The target is an ASCH domain-containing protein from bacteria, and the binder is a small protein of 66 residues.

Target sequence: MSNKLYLANKFFHAICTGITVNTIRRGTRHIELGVDIIEPTQRTEKRGETAFVTRDNLKVDITHICYKKFHQLTLDDLVANGRPTTPQNFEADKAAFLAEMQEFYPDMTEEDDLTVIYFSYIEGGGLLPENQKSGGRDDA

Starting binder sequence: QLPFPRISRSQQEFNHRFLRLIAYSGGKDIDDAVIARQRDEAARKFGEEFARNFVLIVRAFLAALR

The two are predicted to dock like this:
């Protein structure tokens, strides 16, 4: 049984390298712990449709779930999400994260419920053979 | 970009523990010598391929803080 987790292709590299060890979803979601699949998509927004798949599925072990409101996100939650930050920059970086989520959920606020899904990478998530051309990605 | 090799939970924890250290320090005390020592430990524990990837991860994280 799948928790039906989908993730934009651009976030897969950070998971495969261990930089990202959680995914943060809007709302309260009932997530089963244990081994599961995260499916890639070119677009995570939607209207019930996914774009096309350019990567293999991620296999992960979901280890724990944190339910909290956006304003309760911690520095550790952001770093675990692959978002570099510091105690000095934390509030600004958290606000930037909210702005990013608001691109997909314009009505989202700091009072929104979140499901923070912590996991360990097992395998998969690599580019499919026809997509081995590297487009440089500047994450700095 | 080729598929990444499998990475164990211990390897993921090794990476993440150091990234947290960088974050909380603001990167101020993380110079090339510190990275090299941690890279050498990564190589001893998990091998050279992991250690090379570890350095790439650490440098990308430090660059994002600047």
């Amino acid at each position: 049984m799948s928790n039906k987790l989908y993730l934009a292709n651009k976030f897969f590299h950070a998971i495969c390298t261990g930089i990202t060890v959680n995914t943060i979803r809007r709302g309260t979601r009932h997530i089963e712990l244990g081994v599961d699949i995260i499916e890639p998509t070119q677009r995570t927004e939607k209207r019930g449709e996914t774009a096309f798949v350019t990567r293999d599925n991620l296999k992960v072990d979901i280890t724990h779930i944190c339910y909290k409101k956006f304003h309760q996100l911690t520095l550790d939650d952001l770093v675990a999400n692959g978002r570099p930050t510091t105690p000095q920059n934390f509030e600004a970086d958290k606000a930037a994260f909210l702005a990013e989520m608001q691109e997909f959920y314009p009505d989202m606020t700091e009072e929104d419920d979140l499901t923070v899904i912590y996991f360990s990478y097992i395998e998969g998530g690599g580019l499919l053979p026809e997509n081995q051309k590297s487009g440089g990605r500047d994450d700095a | 970009q080729l598929p990444f090799p499998r990475i164990s939970r211990s390897q993921q924890e090794f990476n993440h523990r150091f990234l947290r250290l960088i974050a909380y320090s603001g990167g101020k005390d993380i110079d090339d010598a510190v990275i090299a020592r941690q890279r050498d430990e990564a190589a001893r524990k998990f091998g050279e391929e992991f250690a090379r990837n570890f350095v790439l991860i650490v440098r990308a994280f430090l660059a994002a803080l600047r």

Every structure here, and every verdict on binding, is a reasonable guess from computation, not a laboratory measurement.

## Trial 1: L2D and A23D

The starting design is the first parent. Leu2, in the binder's N-terminal loop, has no lasting contact with the target. Ala23, on the binder's first helix, lightly brushes the target's Leu75, Val79, Thr85, Thr86 and Pro87. Both mutations introduce an aspartate. Versus the parent, the L2D and A23D variant is probably the weaker binder, so the parent stays. The model no longer places the binder confidently, leaving no new contacts to read. A likely factor is the negative charge that A23D brings to a largely nonpolar neighborhood, though the trial does not separate the two mutations.

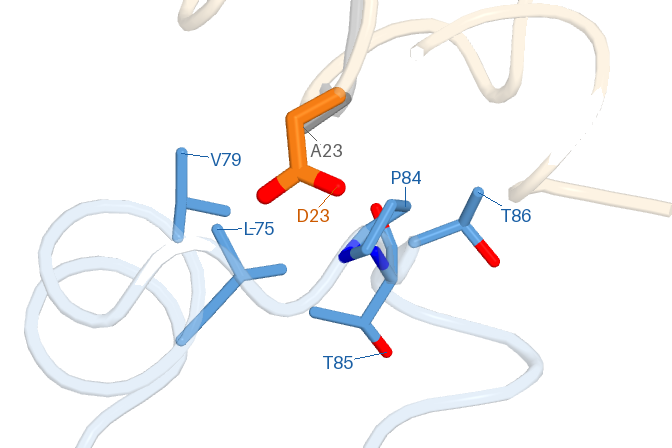
A23D with the target's Leu75, Val79, Pro84, Thr85 and Thr86; the old side chain is gray, the new one orange and the target's residues blue, with the variant laid onto the earlier design's pose. Throughout, dashed lines are the polar contacts of just the one model drawn; the text goes by what most predictions agree on, which may be fewer bonds.

## Trial 2: F4I and H16I

Phe4, in the N-terminal loop, rests against the target's His13 and Cys16. His16, on the first helix, sits against the target's Val21 and Ala80. Each becomes isoleucine. With F4I and H16I together, predicted binding deteriorates versus the parent, which is kept. The variant has no reliably modelled pose. Isoleucine is nonpolar but lacks the flat aromatic ring that both original residues have, which may matter at either site.

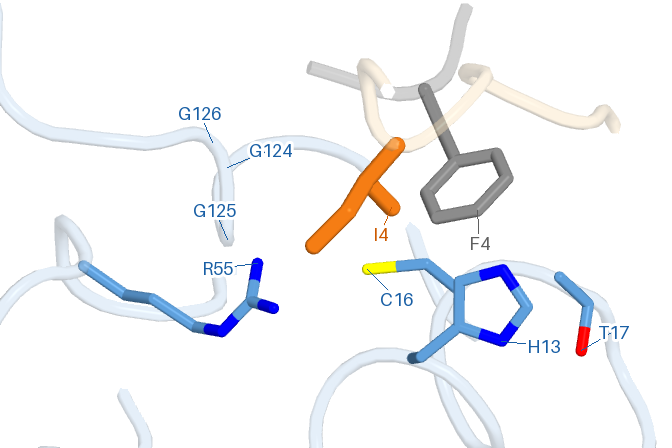
F4I, drawn with target residues including His13, Cys16, Thr17, Arg55 and Gly126.

## Trial 3: Q12L and I57Q

Gln12, on the first helix, lies against the target's Ser120 and Tyr121, and its side chain hydrogen-bonds to the backbone of Tyr121. Ile57, on the third helix, nestles against the target's Thr17 and Ile19. The mutations make the polar residue nonpolar and the nonpolar one polar. Given Q12L and I57Q, the variant is expected to fall short of the parent in binding the target, and the parent remains. No dependable pose survives. Leucine's side chain cannot form hydrogen bonds, and glutamine is a poorer match for the target's Ile19, so either change could plausibly contribute.

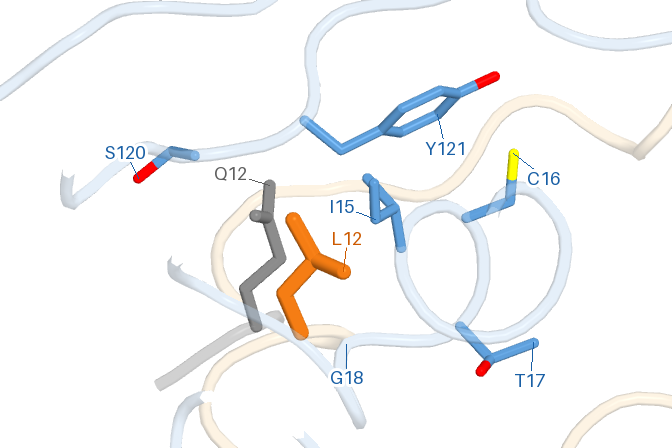
Q12L beside the target's Ile15, Cys16, Thr17, Gly18, Ser120 and Tyr121.

## Trial 4: L19I and L65I

Leu19, on the first helix, contacts the target's Ile19. Leu65, near the end of the third helix, lies against the target's Pro84, Thr85 and Thr86. Both become isoleucine, which has the same size and polarity but a different shape. Versus the parent, the L19I and L65I variant is probably much the stronger binder, and it becomes the new parent. The binder's Ile65 keeps Pro84 and Thr86, while its Ile19 now makes only a glancing contact with the target's Val79. The contacts, if anything fewer, do not explain so large a predicted gain.

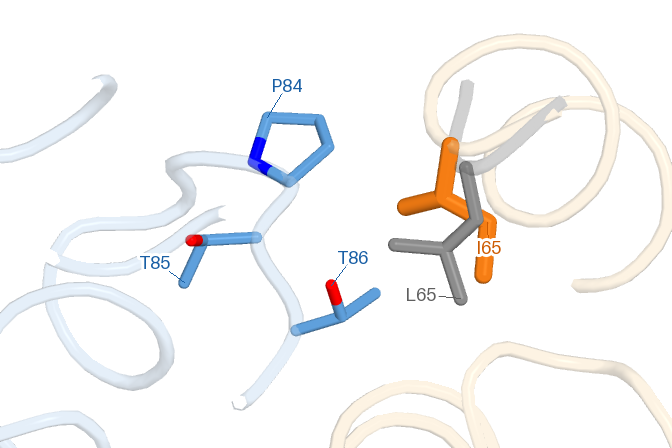
L65I against the target's Pro84, Thr85 and Thr86.

## Trial 5: P3Y, A23F and K28G

Pro3, in the N-terminal loop, grazes the target's Arg55. Ala23 now sits against the target's Val79. Lys28, in the loop after the first helix, has no lasting contact. With P3Y, A23F and K28G in place, predicted binding deteriorates sharply versus the parent, which is retained. The pose is again too uncertain to interpret. Phenylalanine is far bulkier than alanine, so crowding at position 23 is one plausible cause among three mutations.

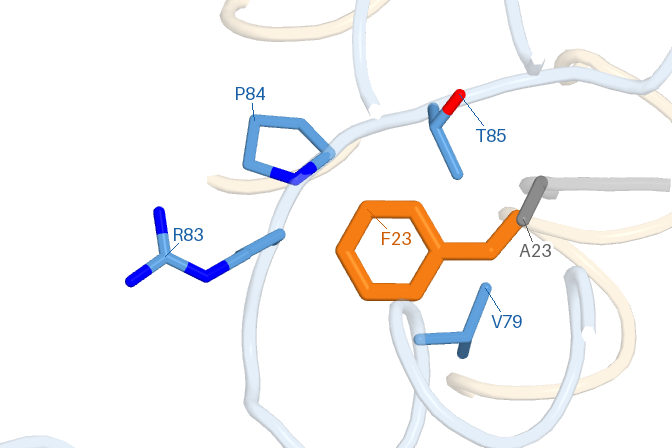
A23F near the target's Val79, Arg83, Pro84 and Thr85.

## Trial 6: I22V, Y24R and D40A

Tyr24, on the first helix, contacts the target's Leu75 and Asp76 and hydrogen-bonds to Asp76. Ile22, on the same helix, and Asp40, on the second, have no lasting contact with the target. Given I22V, Y24R and D40A, the variant is expected to surpass the parent in binding the target, and it becomes the new parent. Arg24 forms a salt bridge with Asp76, while positions 22 and 40 still make no steady contact. Pairing a positive side chain with the target's negative one probably helps, but the other two mutations may share in the effect.

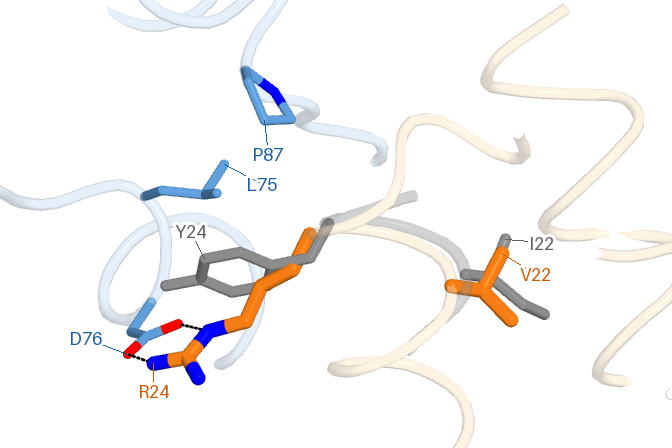
Y24R and I22V, with the target's Leu75, Asp76 and Pro87.

## Trial 7: S10D and L21H

Ser10 and Leu21 both lie on the first helix, and neither has a lasting contact with the target. One mutation adds a negative charge; the other replaces a nonpolar side chain with a more polar one. Versus the parent, the S10D and L21H variant is probably the stronger binder, and it is carried forward as the new parent. Neither new residue gains a steady contact. The predicted improvement therefore has no explanation in the contacts of the mutated positions.

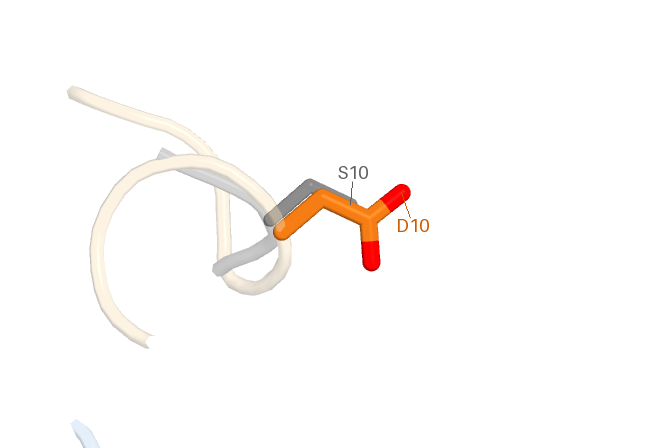
S10D on the binder's first helix, with no target residue close enough to be drawn.

## Trial 8: A23N and G26A

Ala23 lies against the target's Val79. Gly26, in the loop after the first helix, skims the target's Thr86, Pro87 and Gln88. With A23N and G26A, predicted binding deteriorates greatly versus the parent, which stays in place. Yet Asn23 keeps Val79 and adds side-chain hydrogen bonds to the backbone of the target's Arg83 and Thr85, and Ala26 settles against Thr86. Elsewhere, the binder's Arg20 gains a salt bridge with Asp76 and its Phe61 meets the target's Ile19, while His16 loses Val79. That one loss hardly accounts for the result: extra contacts do not guarantee a better prediction.

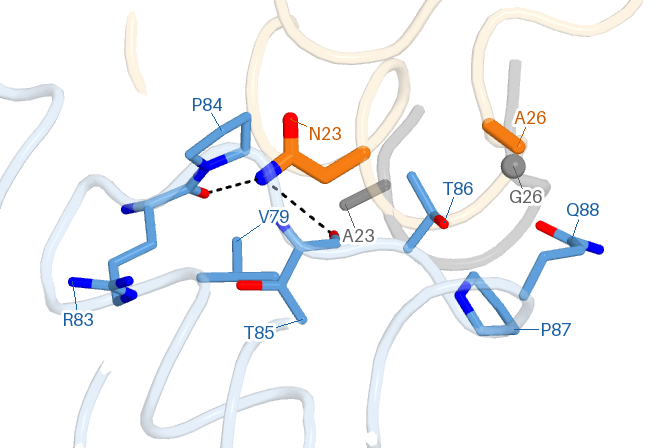
A23N and G26A, with target residues including Val79, Arg83, Thr85, Thr86 and Pro87.

## Trial 9: R9M, A23G and I57W

Arg9, on the first helix, forms a salt bridge with the target's Asp61 and a hydrogen bond with Ser120. Ala23 touches the target's Val79, and Ile57 contacts the target's Thr17 and Ile19. Given R9M, A23G and I57W, the variant is expected to fall far short of the parent in binding the target, so the parent is unchanged. The model finds no trustworthy pose. Methionine has no charge with which to answer Asp61, a likely cost, but the trial cannot divide the blame.

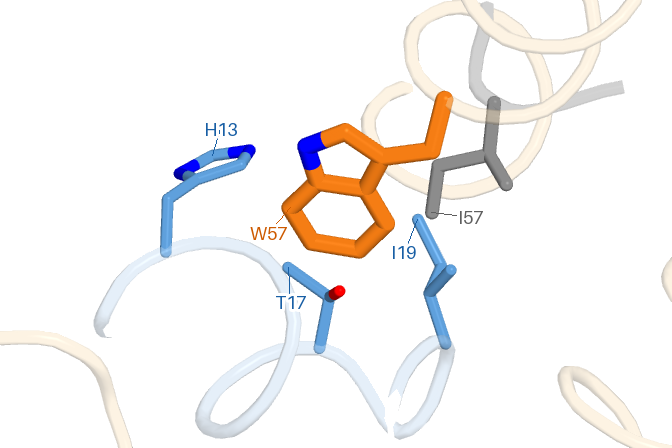
I57W facing the target's His13, Thr17 and Ile19.

## Trial 10: R9K and Q12R

Arg9 again pairs with the target's Asp61 and Ser120. In this parent, Gln12 lies against the target's Gly18 and Tyr121 and hydrogen-bonds to the backbone of Tyr121. Versus the parent, the R9K and Q12R variant is probably much the weaker binder, and the parent holds its place. Lys9 has no lasting contact, despite keeping the positive charge. Arg12 retains the old contacts and adds Thr17, the binder's Ile19 gains the target's Ile19, and His16 loses Val79. The loss of both Arg9 interactions is the clearest candidate cause, suggesting that charge alone is not enough at position 9.

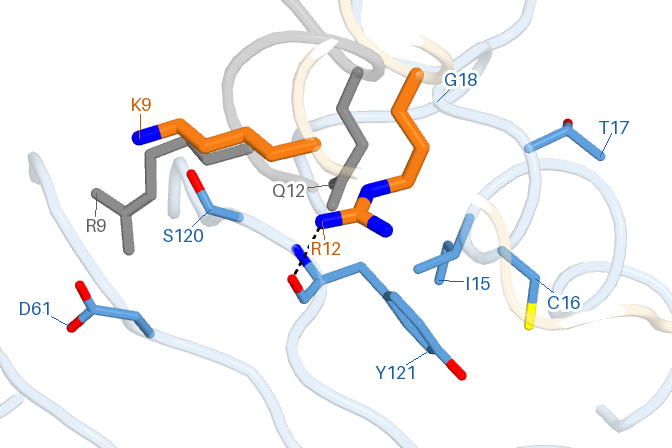
Q12R and R9K, with target residues including Thr17, Gly18, Asp61, Ser120 and Tyr121.

## Trial 11: L2A and H16F

Leu2 lightly touches the target's Leu127. His16 lies against the target's Val21, Val79 and Ala80, and its side chain hydrogen-bonds to the backbone of Gly18 and Ile19. With L2A and H16F, predicted binding deteriorates versus the parent, which is kept. Phe16 preserves all three nonpolar contacts but loses the hydrogen bonds, which its side chain cannot make. That is a probable reason, although Ala2 also gives up the slight touch on Leu127.

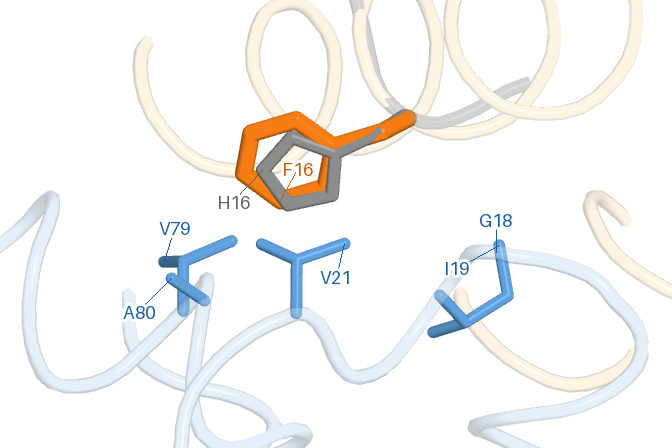
H16F with the target's Gly18, Ile19, Val21, Val79 and Ala80.

## Trial 12: F4L and A23S

Phe4 now contacts the target's Gly126 as well as His13 and Cys16, and Ala23 rests on the target's Val79. Given F4L and A23S, the variant is expected to fall far short of the parent in binding the target, so the parent remains. Leu4 loses all steady contact. Ser23 exchanges Val79 for a side-chain hydrogen bond to the backbone of Thr85, and His16 loses its hydrogen bond to Gly18. Leucine's smaller, non-aromatic side chain probably fills the Phe4 site poorly, while the effect of A23S remains unseparated.

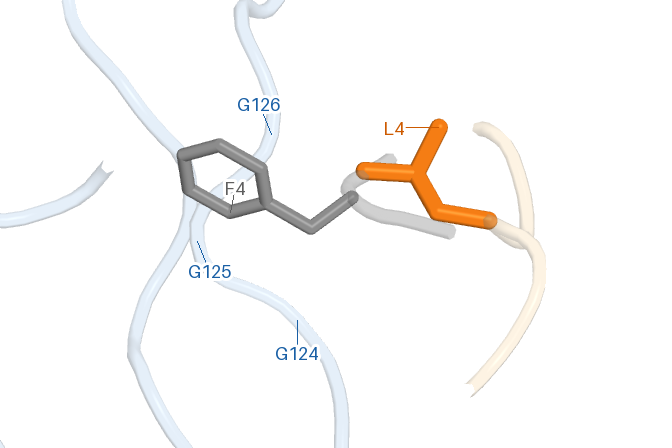
F4L with the target's Gly124, Gly125 and Gly126, the old binder laid onto the new pose.

## Trial 13: F4H and R6L

Phe4 contacts the target's His13, Cys16 and Gly126. Arg6, also in the N-terminal loop, lies against the target's Glu123 and forms a salt bridge with it. Versus the parent, the F4H and R6L variant is probably the weaker binder, and the parent stands. His4 keeps His13 and Cys16 but not Gly126. Leu6 still leans on Glu123, but without a charge it cannot form the salt bridge, a likely part of the loss.

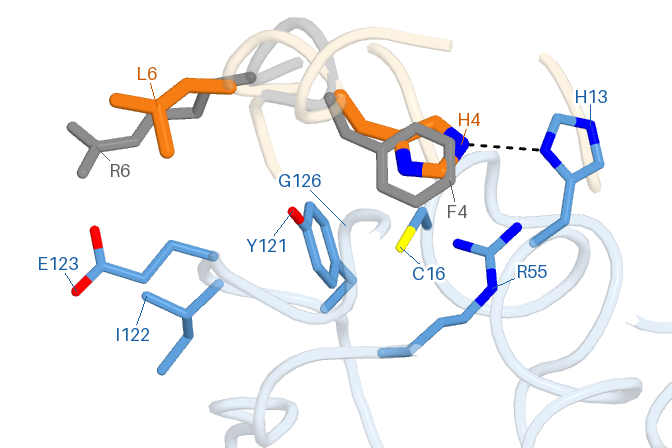
F4H and R6L, with target residues including His13, Cys16, Tyr121, Glu123 and Gly126.

## Trial 14: L2V, Q12E and I65T

Leu2 brushes the target's Leu127, Gln12 contacts Gly18 and Tyr121 and hydrogen-bonds to the backbone of Tyr121, and Ile65 lies against Pro84 and Thr86. With L2V, Q12E and I65T, predicted binding deteriorates markedly versus the parent, which is retained. Val2 loses its touch. Glu12 keeps the hydrogen bond and now contacts Gly18, Val21 and Ser120, while Thr65 holds both of its neighbors. Arg6 even gains a side-chain hydrogen bond to the backbone of Ile122. These contacts do not explain the size of the predicted drop.

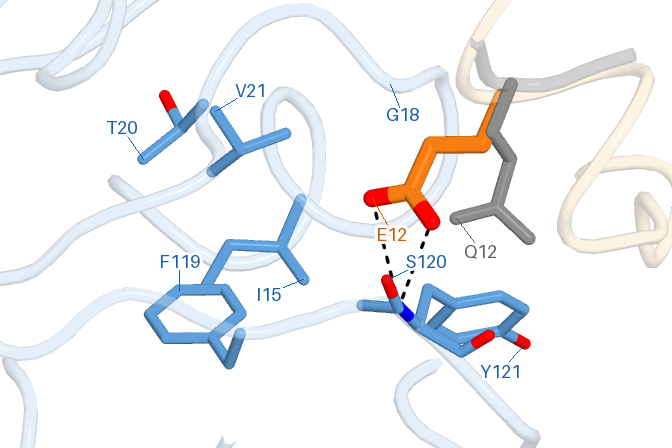
Q12E with target residues including Gly18, Val21, Ser120 and Tyr121.

## Trial 15: F4L, I7L and Q12E

Phe4 contacts the target's His13, Cys16 and Gly126; Ile7, in the same loop, rests on Thr17; and Gln12 contacts Gly18 and Tyr121, with its hydrogen bond to the backbone of Tyr121. Given F4L, I7L and Q12E, the variant is expected to fall far short of the parent in binding the target, and the parent is unchanged. Leu4 only grazes His13 and Cys16. Leu7 keeps Thr17, and Glu12 keeps its hydrogen bond while trading Gly18 for Ser120. The weakened contact at position 4 is the most visible loss, consistent with leucine being smaller than phenylalanine.

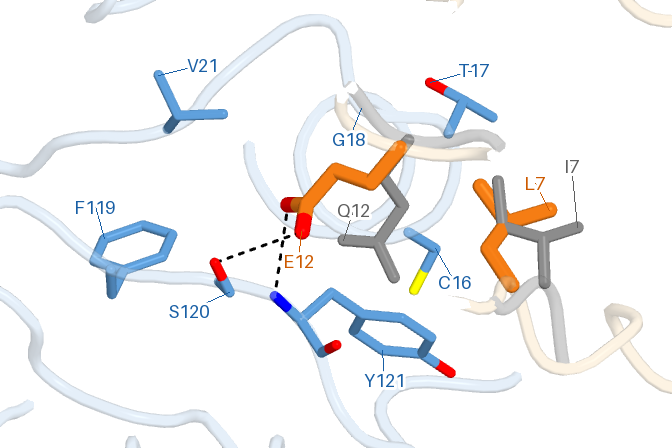
Q12E and I7L, with target residues including Thr17, Gly18, Ser120 and Tyr121.

## Trial 16: R9Y, G26E and I65A

Arg9 holds the target's Asp61 and Ser120, Gly26 skims Thr86, Pro87 and Gln88, and Ile65 lies against Pro84 and Thr86. Versus the parent, the R9Y, G26E and I65A variant is probably much the weaker binder, so the parent is kept. Its pose cannot be modelled with confidence. Tyrosine lacks arginine's positive charge, and alanine is much smaller than isoleucine; either could contribute.

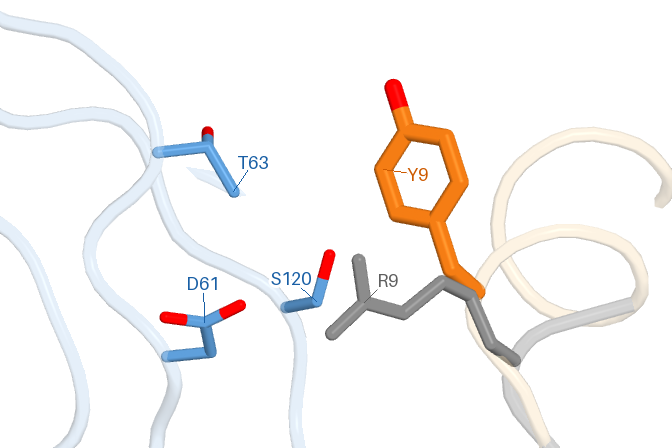
R9Y beside the target's Asp61, Thr63 and Ser120.

## Trial 17: F4Y, R6H and R9H

Phe4 contacts the target's His13, Cys16 and Gly126, Arg6 forms its salt bridge with Glu123, and Arg9 engages Asp61 and Ser120. With F4Y, R6H and R9H, predicted binding deteriorates versus the parent, which stays. Tyr4 keeps His13 and Cys16 and adds a hydrogen bond to His13. His6, however, only skims Glu123, and His9 only skims Ser120; both salt bridges are gone. His16 also loses its hydrogen bond to Gly18 and its contact with Val79. The lost charge pairs probably outweigh the gain at position 4.

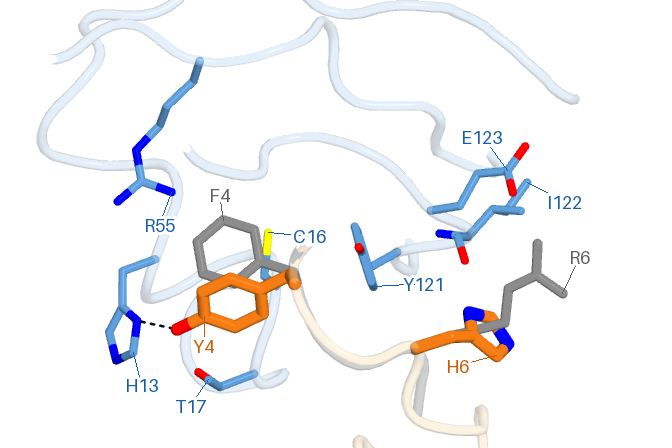
F4Y and R6H, with target residues including His13, Cys16, Arg55, Tyr121 and Glu123.

## The best design

The best prediction belongs to the design from trial 7, expected to bind far better than the starting binder. It carries L19I, L65I, I22V, Y24R, D40A, S10D and L21H.

Final binder sequence: QLPFPRISRDQQEFNHRFIRHVARSGGKDIDDAVIARQRAEAARKFGEEFARNFVLIVRAFLAAIR

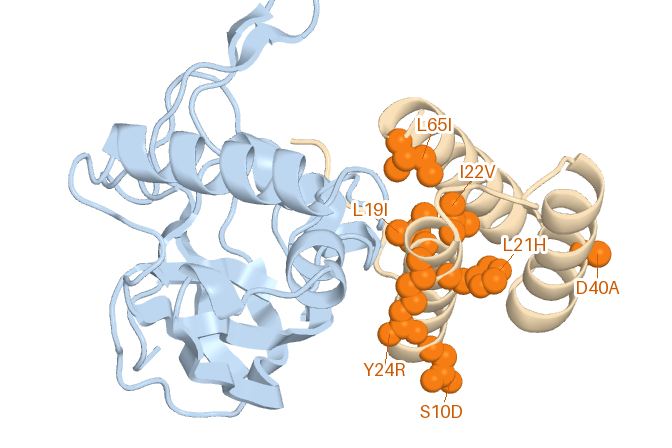
The whole final complex, with the target pale blue, the binder pale orange and the side chains that differ from the start shown as orange spheres.

## What this target wants from a binder

The predictions favor a binder whose N-terminal loop and first helix do most of the work, with the third helix adding nonpolar contacts. At position 4, phenylalanine suits the site by the target's His13, Cys16 and Gly126: isoleucine, leucine, histidine and tyrosine all appear in weaker variants, though always alongside other mutations.

Positive charge matters where the target is negative. Arginine is favored at position 6 for Glu123, at position 9 for Asp61 and at position 24 for Asp76. At position 9, methionine, lysine, tyrosine and histidine all accompany predicted losses, so even a like-charged substitute is doubtful.

Position 12 favors glutamine, and position 16 favors histidine, which combines nonpolar contact with hydrogen bonds to the target's backbone. Position 23 favors alanine: aspartate, phenylalanine, asparagine, glycine and serine all coincide with weaker predictions, even when they add hydrogen bonds. On the third helix, isoleucine is favored at position 57 over glutamine or tryptophan, and at position 65 over threonine or alanine. Asn15, Phe61 and Ala64 also touch the target but are never varied, so their importance is untested.

The things to avoid are losing the arginine charge pairs, shrinking or replacing Phe4, and altering Ala23 simply to gain contacts. Because every trial combines mutations, these are preferences rather than isolated effects. Some predicted gains, as with S10D and L21H, come from positions that never touch the target, so contacts alone are an incomplete guide.